The target was a gene transfer agent family protein from Methylobacteriaceae.

Target sequence: MSDTTVTAFLGDRDRAFDLTPQVIELERVTGTGIGALIRRVIAGDFHATDMPEIVRLGLIGGGEKPKDAAALVAAYVTGRPLAETHQLATLIALALWNGVPKVAEAKVPEDELPGGFEIRFPDGRVEIVSGEAA

Starting antibody Fv, numbered sequentially along its heavy (H:) and light (L:) chains: VH: EVQLVESGGGLVQPGGSLRLSCAASGFTDKYGFVHWVRQAPGKGLEWVAVVLTSNGLRNYADSVKGRFTISADTSKNTAYLQMNSLRAEDTAVYYCSRDGEDLPGLMDYWGQGTLVTVSS VL: DIQMTQSPSSLSASVGDRVTITCRASQDIGDWLAWYQQKPGKAPKLLIYSADTLQSGVPSRFSGSRSGTDFTLTISSLQPEDFATYYCQQLSLIRLLGTFGQGTKVEIK

Predicted structure:
Amino acid sequence: MSDTTVTAFLGDRDRAFDLTPQVIELERVTGTGIGALIRRVIAGDFHATDMPEIVRLGLIGGGEKPKDAAALVAAYVTGRPLAETHQLATLIALALWNGVPKVAEAKVPEDELPGGFEIRFPDGRVEIVSGEAA
Amino acid sequence: EVQLVESGGGLVQPGGSLRLSCAASGFTDKYGFVHWVRQAPGKGLEWVAVVLTSNGLRNYADSVKGRFTISADTSKNTAYLQMNSLRAEDTAVYYCSRDGEDLPGLMDYWGQGTLVTVSS
Amino acid sequence: DIQMTQSPSSLSASVGDRVTITCRASQDIGDWLAWYQQKPGKAPKLLIYSADTLQSGVPSRFSGSRSGTDFTLTISSLQPEDFATYYCQQLSLIRLLGTFGQGTKVEIK
């Protein structure tokens, strides 16, 4: 069975994100069903609170205490250009939607440009996903 | 009517470069996952690259990493595949594909394909 | 990488036959599998997504099923227009990858 935990860089280090334990709360605070929410985030049609709440509740589901998750969002998400958070929120949502394969092999692309996102799988594997748009 | 049209294929020598274009029209959702898939003559389908046009998340098959770059210009509803350091094994029909409304990332819509031939 | 092993690589059948094509994933991919039909000189056409959901406009003689990491495309009564090559595909959006099986050519007997 696939895991829905993704590890990604936020602020000063890698952190675990997992929306599965928090789906009901995410629906409550966004006022939107999880399927519709994920689709609008992917499509770029998100509401202003969608991405901060995805990051916050992803952190909580990944093991952060609620107070610490809120502090991380306040420090690294709130007030920042939306584009900086959009890629991270998309990855967290995709981990919930598609699952994260448990046995995928770690491979870091050497030629990827700086500014991409790092995905850490539960088995310790790391992949870098480029965030640059053309 | 939903349509994807590839262009930019042609004959090129090994080590050369080409840029393929995938022009989209008629889609209800402005942004989506755009894929490139190639098929060498007489062979099966090989996924090449993907970009999420809303935020630029992208990835590549191992066989093309470092040589190919996928990008999108949302103002023109067009995705691109920049192919550098081309090799004979890159010879193929290149298709672009895009998701529709049913499932994100699905290869629901396809273009007609454009032929790239890498030969000396 | 997730490998998709498709079998058989080819088969011969007559109109009216029941045809079954199998695809095996090298690891658990859930229901994230699609089936495509491709005729010579044409782009692939999506038939089935999410393992068993029929795409709009696809005839009901096509069906998909899953048992663990084994996936099956079934054509209940083969028609003349169904002679084509069929591909399965795993799509992992979190890894932004799409892995195809090697294809199954369905030929007229």

Every structure here, and every gain, loss or tie, was a computational estimate rather than a measurement.

The first mutant was H:Y31N + H:L57F + H:D102Q + L:L96V. On the target, whose residues carry no prefix, H:Y31 had rested against A43, H:L57 had packed on Q87, T90 and L91, and the backbone of H:D102 had hydrogen-bonded to R39. L:L96 had no steady contact. This variant was predicted to bind far worse than the start. It gave no reliable pose, and the blame could not be assigned to any one edit.

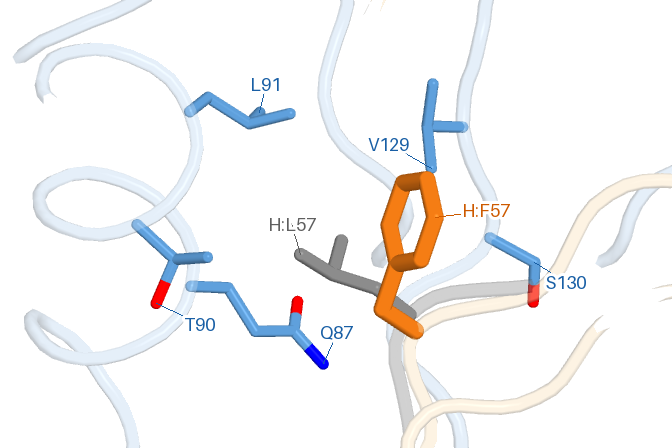
H:L57F laid onto the earlier pose near Q87, T90 and L91, with the old side chain gray, the new one orange and target residues blue. Throughout, dashed lines are the polar contacts of just the one model drawn; the text follows the consensus of the predictions, so the two can differ.

H:F33Y added a hydroxyl to a ring that had packed on I42 and L94. The prediction was a large regression from the running best, still the starting design. No dependable complex emerged. The likely reason was that these aliphatic target residues offered the hydroxyl neither room nor a hydrogen-bond partner.

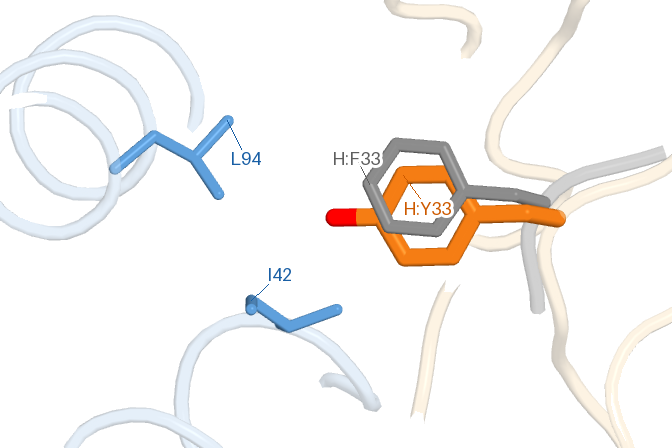
H:F33Y laid onto the earlier pose beside I42 and L94.

Next came H:L52Q + H:G56V + L:L93F + L:L96Y. H:L52 had packed on I42, H:G56 had grazed Q87, and L:L96 had no lasting contact. L:L93 had lain against L94 and N98, its backbone hydrogen-bonding to the latter. The computed consequence for complex formation was a large loss, with no settled pose. A polar amide beside I42 or added bulk at the other sites could each have been responsible.

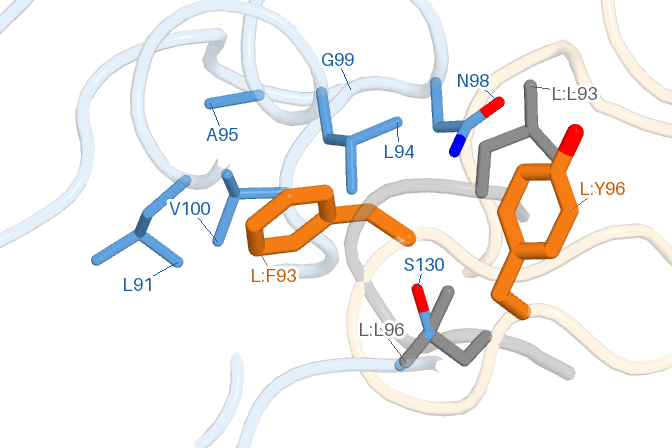
L:L93F + L:L96Y near L94, A95, N98 and V100.

L:S92D put a carboxylate on a CDR-L3 position that had only brushed N98. The sequence containing it was predicted to bind more loosely than the running best. Its pose was uncertain, and the serine's faint contact did little to explain the decline.

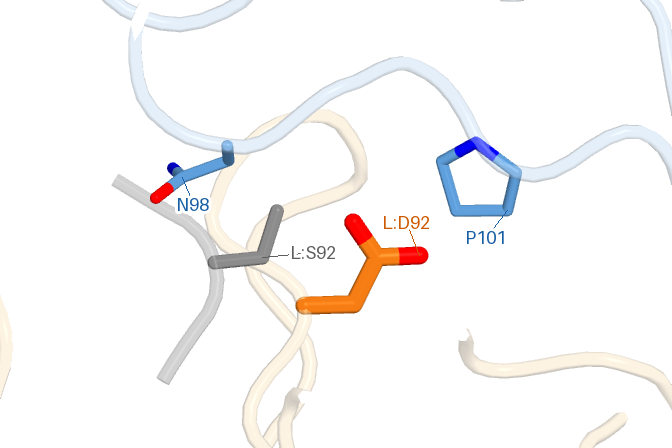
L:S92D beside N98 and P101.

H:Y31P replaced the CDR-H1 tyrosine that had rested against A43. This variant was predicted to bind better and became the running best. The pose shifted, and the proline still packed on A43. A compact ring apparently sufficed to cover the alanine's methyl group, and proline's restricted backbone may also have steadied the loop.

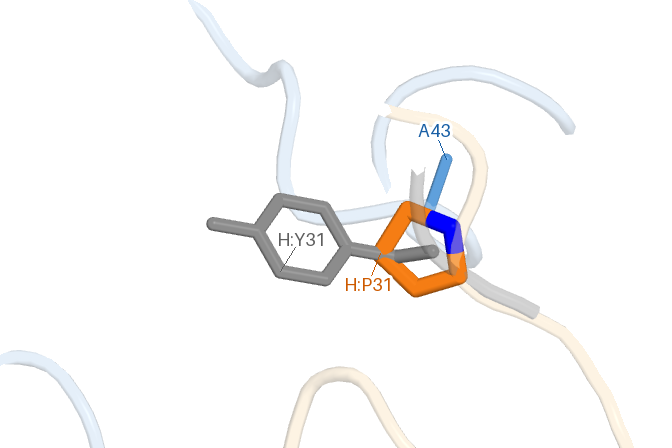
H:Y31P beside A43.

On that background, L:L97R changed a leucine that had just reached R125. The modelled result was essentially no change from the running best, and the edit was not kept. The pose moved and the arginine found no steady partner, suggesting that this position contributed little.

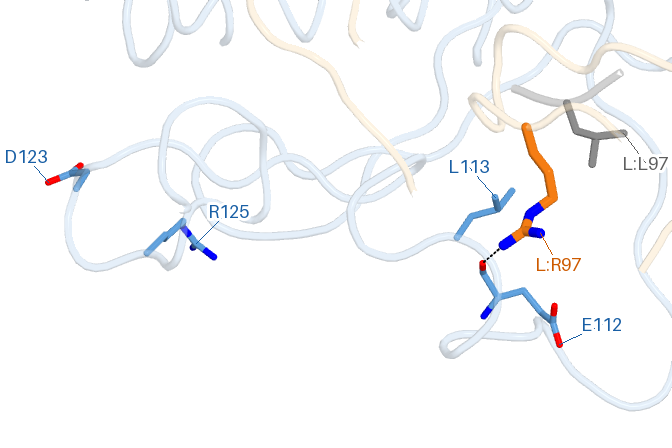
L:L97R near E112, L113, D123 and R125.

H:G56R + L:L91R + L:L96I altered residues that had lightly touched Q87, N98 and F121, respectively. The predicted effect on complex formation was a heavy loss. No trustworthy pose remained. Long, charged arginines may have crowded the interface or disturbed the loops, though neither was tested alone.

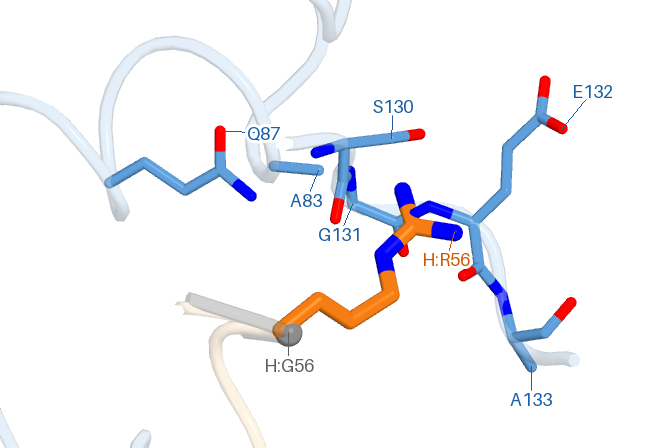
H:G56R laid onto the earlier pose near A83, Q87 and E132.

The next mutant was H:L52I + H:L57M + L:W32N + L:I94V. H:L52 had packed on I42, and H:L57 on Q87, T90 and L91. L:W32 had lain against W97 and N98 and hydrogen-bonded to the N98 backbone, while L:I94 had contacted L91, L94, A95 and V100. This sequence was predicted to bind more tightly, and all its edits entered the running best.

In the shifted pose, H:I52 only skimmed I42, T90 and L94, and H:M57 packed on Q87, T90 and V129. L:N32 gave up the tryptophan's packing but hydrogen-bonded to both the backbone and side chain of N98. L:V94 retained L94, A95 and V100. An amide matched to N98 and a flexible methionine against the helix were plausible contributors, but no edit could be credited individually.

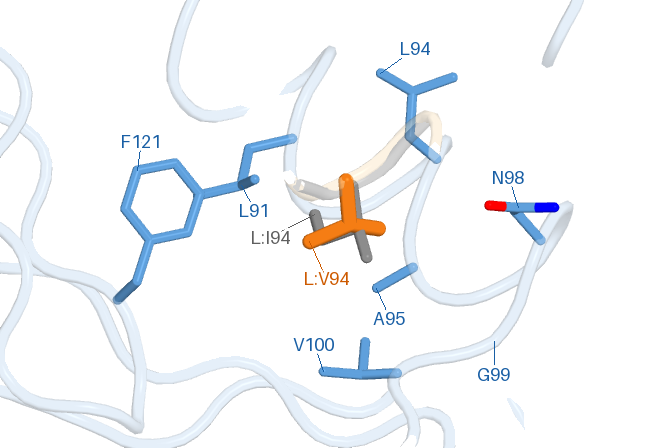
L:I94V among L91, L94, A95 and V100.

H:M57K + L:L91R + L:L97F followed. H:M57 had packed on Q87, T90 and V129, L:L91 had grazed N98, and L:L97 had no steady contact. The variant was predicted to bind far worse than the running best and could not be placed with confidence. Lysine may have brought a charge to a site suited to nonpolar packing. However, L:L91R had now appeared in two poor mutants and was also suspect.

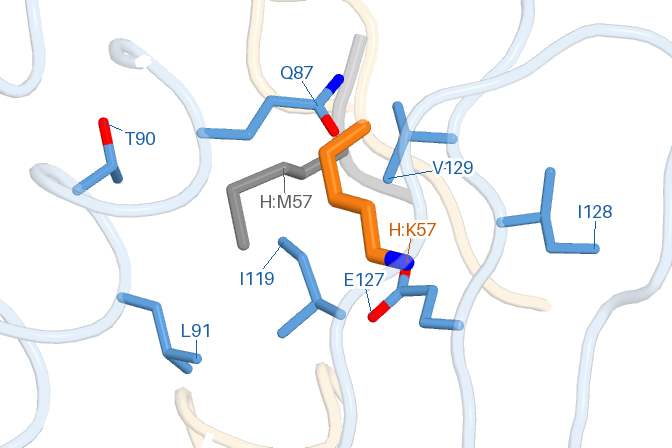
H:M57K laid onto the earlier pose near Q87, T90, L91 and V129.

In H:P104I + H:D108A + L:S92D, the proline had packed on I42 and W97, the aspartate had no steady contact, and the serine had brushed N98. The prediction was an improvement, and this mutant became the running best.

The pose shifted, with H:I104 still on I42 and W97, H:A108 making no steady contact, and L:D92 packing on P101. L:D28 gained a backbone-to-backbone hydrogen bond with K102, and L:R95 bonded to the P101 backbone. H:M57 lost V129, and L:L93 lost its backbone bond to N98. Isoleucine plausibly suited the hydrophobic patch, and a better hold on the P101–K102 loop may have helped. L:S92D had hurt when made alone in the starting design, so either its effect depended on context or its companions outweighed it.

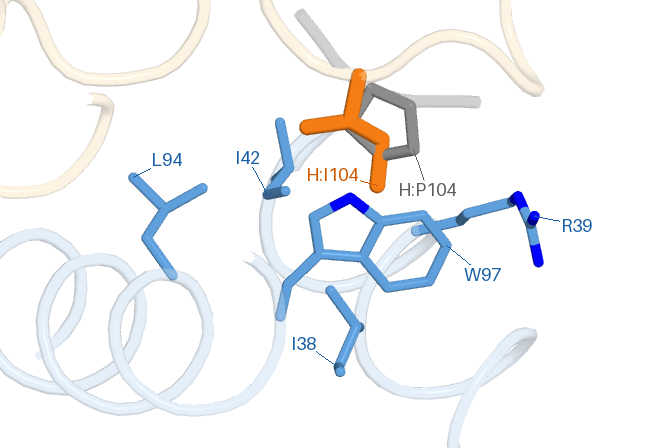
H:P104I near I38, I42, L94 and W97.

H:P31F + H:F33L + H:I104F changed residues that had packed on A43, on L94, and on I42 and W97, respectively. The computed consequence for complex formation was a large loss. H:F31 kept A43 and H:F104 spread across I38, I42, L94 and W97, but H:L33 had no steady contact. The pose moved, and a salt bridge between H:K30 and D45 disappeared. The broader packing at H:104 apparently could not make up for what was lost elsewhere.

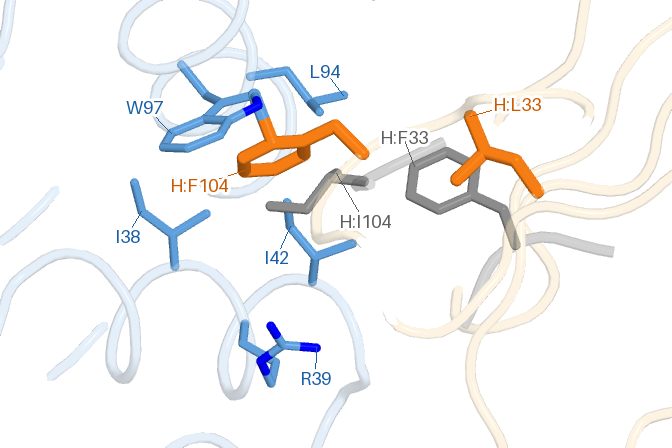
H:I104F + H:F33L near I38, I42, L94 and W97.

H:P31F + H:I52L + H:E101D involved the proline on A43, the isoleucine skimming I42, T90 and L94, and a glutamate whose backbone had hydrogen-bonded to R39. This sequence was predicted to bind more loosely than the running best. In the altered pose, H:F31 packed on A43, H:L52 packed on I42, and L:D28 gained a bond to the M1 backbone. H:D101 only grazed R39, and the H:K30–D45 salt bridge was again lost. Both mutants containing H:P31F lost that bridge, hinting that proline helped position the neighbouring lysine.

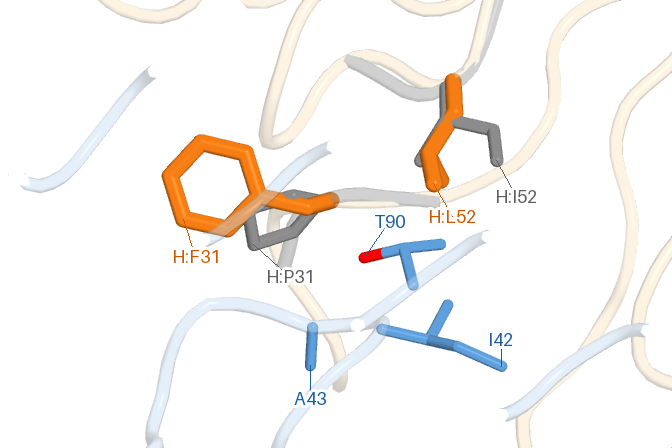
H:I52L + H:P31F near I42, A43 and T90, with the old binder laid onto the new pose.

In H:S54G + H:R58T + L:I29M, the serine had hydrogen-bonded to the I42 backbone, the arginine had no steady contact, and the isoleucine had lightly touched S2 and P101. The variant was predicted to bind worse than the running best. H:G54 merely brushed I42, A43, G44 and H86, H:T58 found no partner, and L:M29 packed on P101. The pose shifted and L:D28 lost its bond with K102. The missing hydrogen bonds probably cost more than the new packing returned.

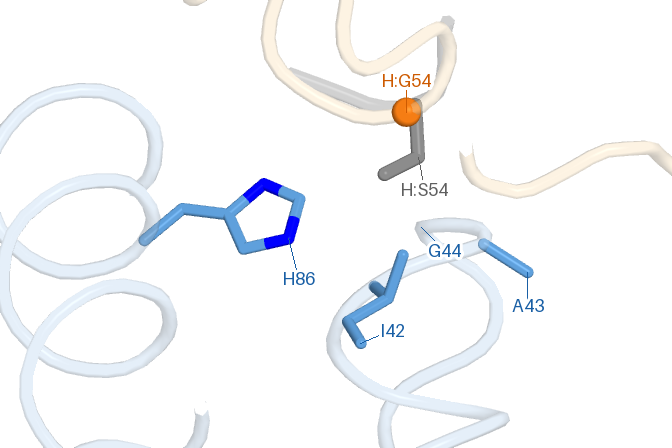
H:S54G near I42, A43, G44 and H86, with the old binder laid onto the new pose.

H:N59P replaced an asparagine that had no steady target contact. The prediction was a large regression from the running best. The proline barely reached D111, the pose moved, and the L:D28–K102 bond was lost. Proline lacks a backbone NH and may have distorted the strand leaving CDR-H2, with effects reaching the light chain's contacts.

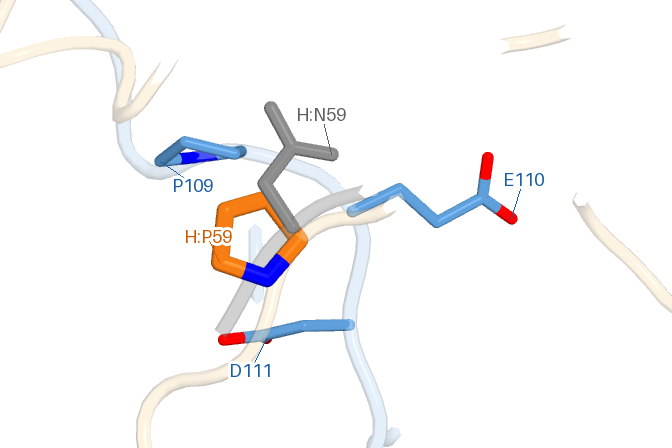
H:N59P near P109, E110 and D111, with the old binder laid onto the new pose.

The best design overall carried H:Y31P + H:L52I + H:L57M + H:P104I + H:D108A + L:W32N + L:S92D + L:I94V. It was predicted to bind far better than the start, with a confidently modelled interface.

Final sequence: VH: EVQLVESGGGLVQPGGSLRLSCAASGFTDKPGFVHWVRQAPGKGLEWVAVVITSNGMRNYADSVKGRFTISADTSKNTAYLQMNSLRAEDTAVYYCSRDGEDLIGLMAYWGQGTLVTVSS VL: DIQMTQSPSSLSASVGDRVTITCRASQDIGDNLAWYQQKPGKAPKLLIYSADTLQSGVPSRFSGSRSGTDFTLTISSLQPEDFATYYCQQLDLVRLLGTFGQGTKVEIK

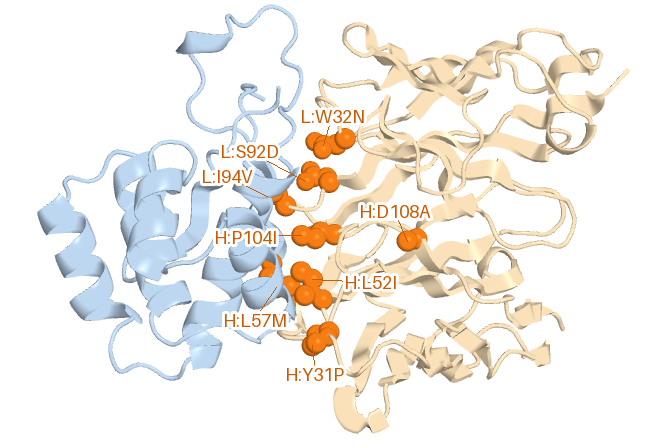
The whole final complex, with the target pale blue, the binder pale orange and side chains that differ from the start as orange spheres.

The predictions favored moderately sized nonpolar side chains against the target's helices: H:P31 on A43, H:I104 on I42 and W97, H:M57 on Q87, T90 and L91, L:L93 on L94 and N98, and L:V94 on A95 and V100. At H:33, phenylalanine against L94 was preferred to the alternatives tried. Polar contacts surrounded this packing: H:K30 with D45, the H:S54 hydroxyl with the I42 backbone, H:N55 with Q87 and T90, the H:E101 backbone with R39, and the L:N32 amide with the N98 backbone. L:D28, L:D92 and L:R95 held the P101–K102 loop.

The clearest changes to avoid, by prediction, were tyrosine at H:33 and proline at H:59, each very costly alone. Evidence from combined edits also counted, less firmly, against phenylalanine at H:31, arginine at L:91, aromatic or charged residues at H:57, and loss of the H:54 hydroxyl. The modelled complexes favored preserving the hydrogen bonds and salt bridge over trading them for extra packing.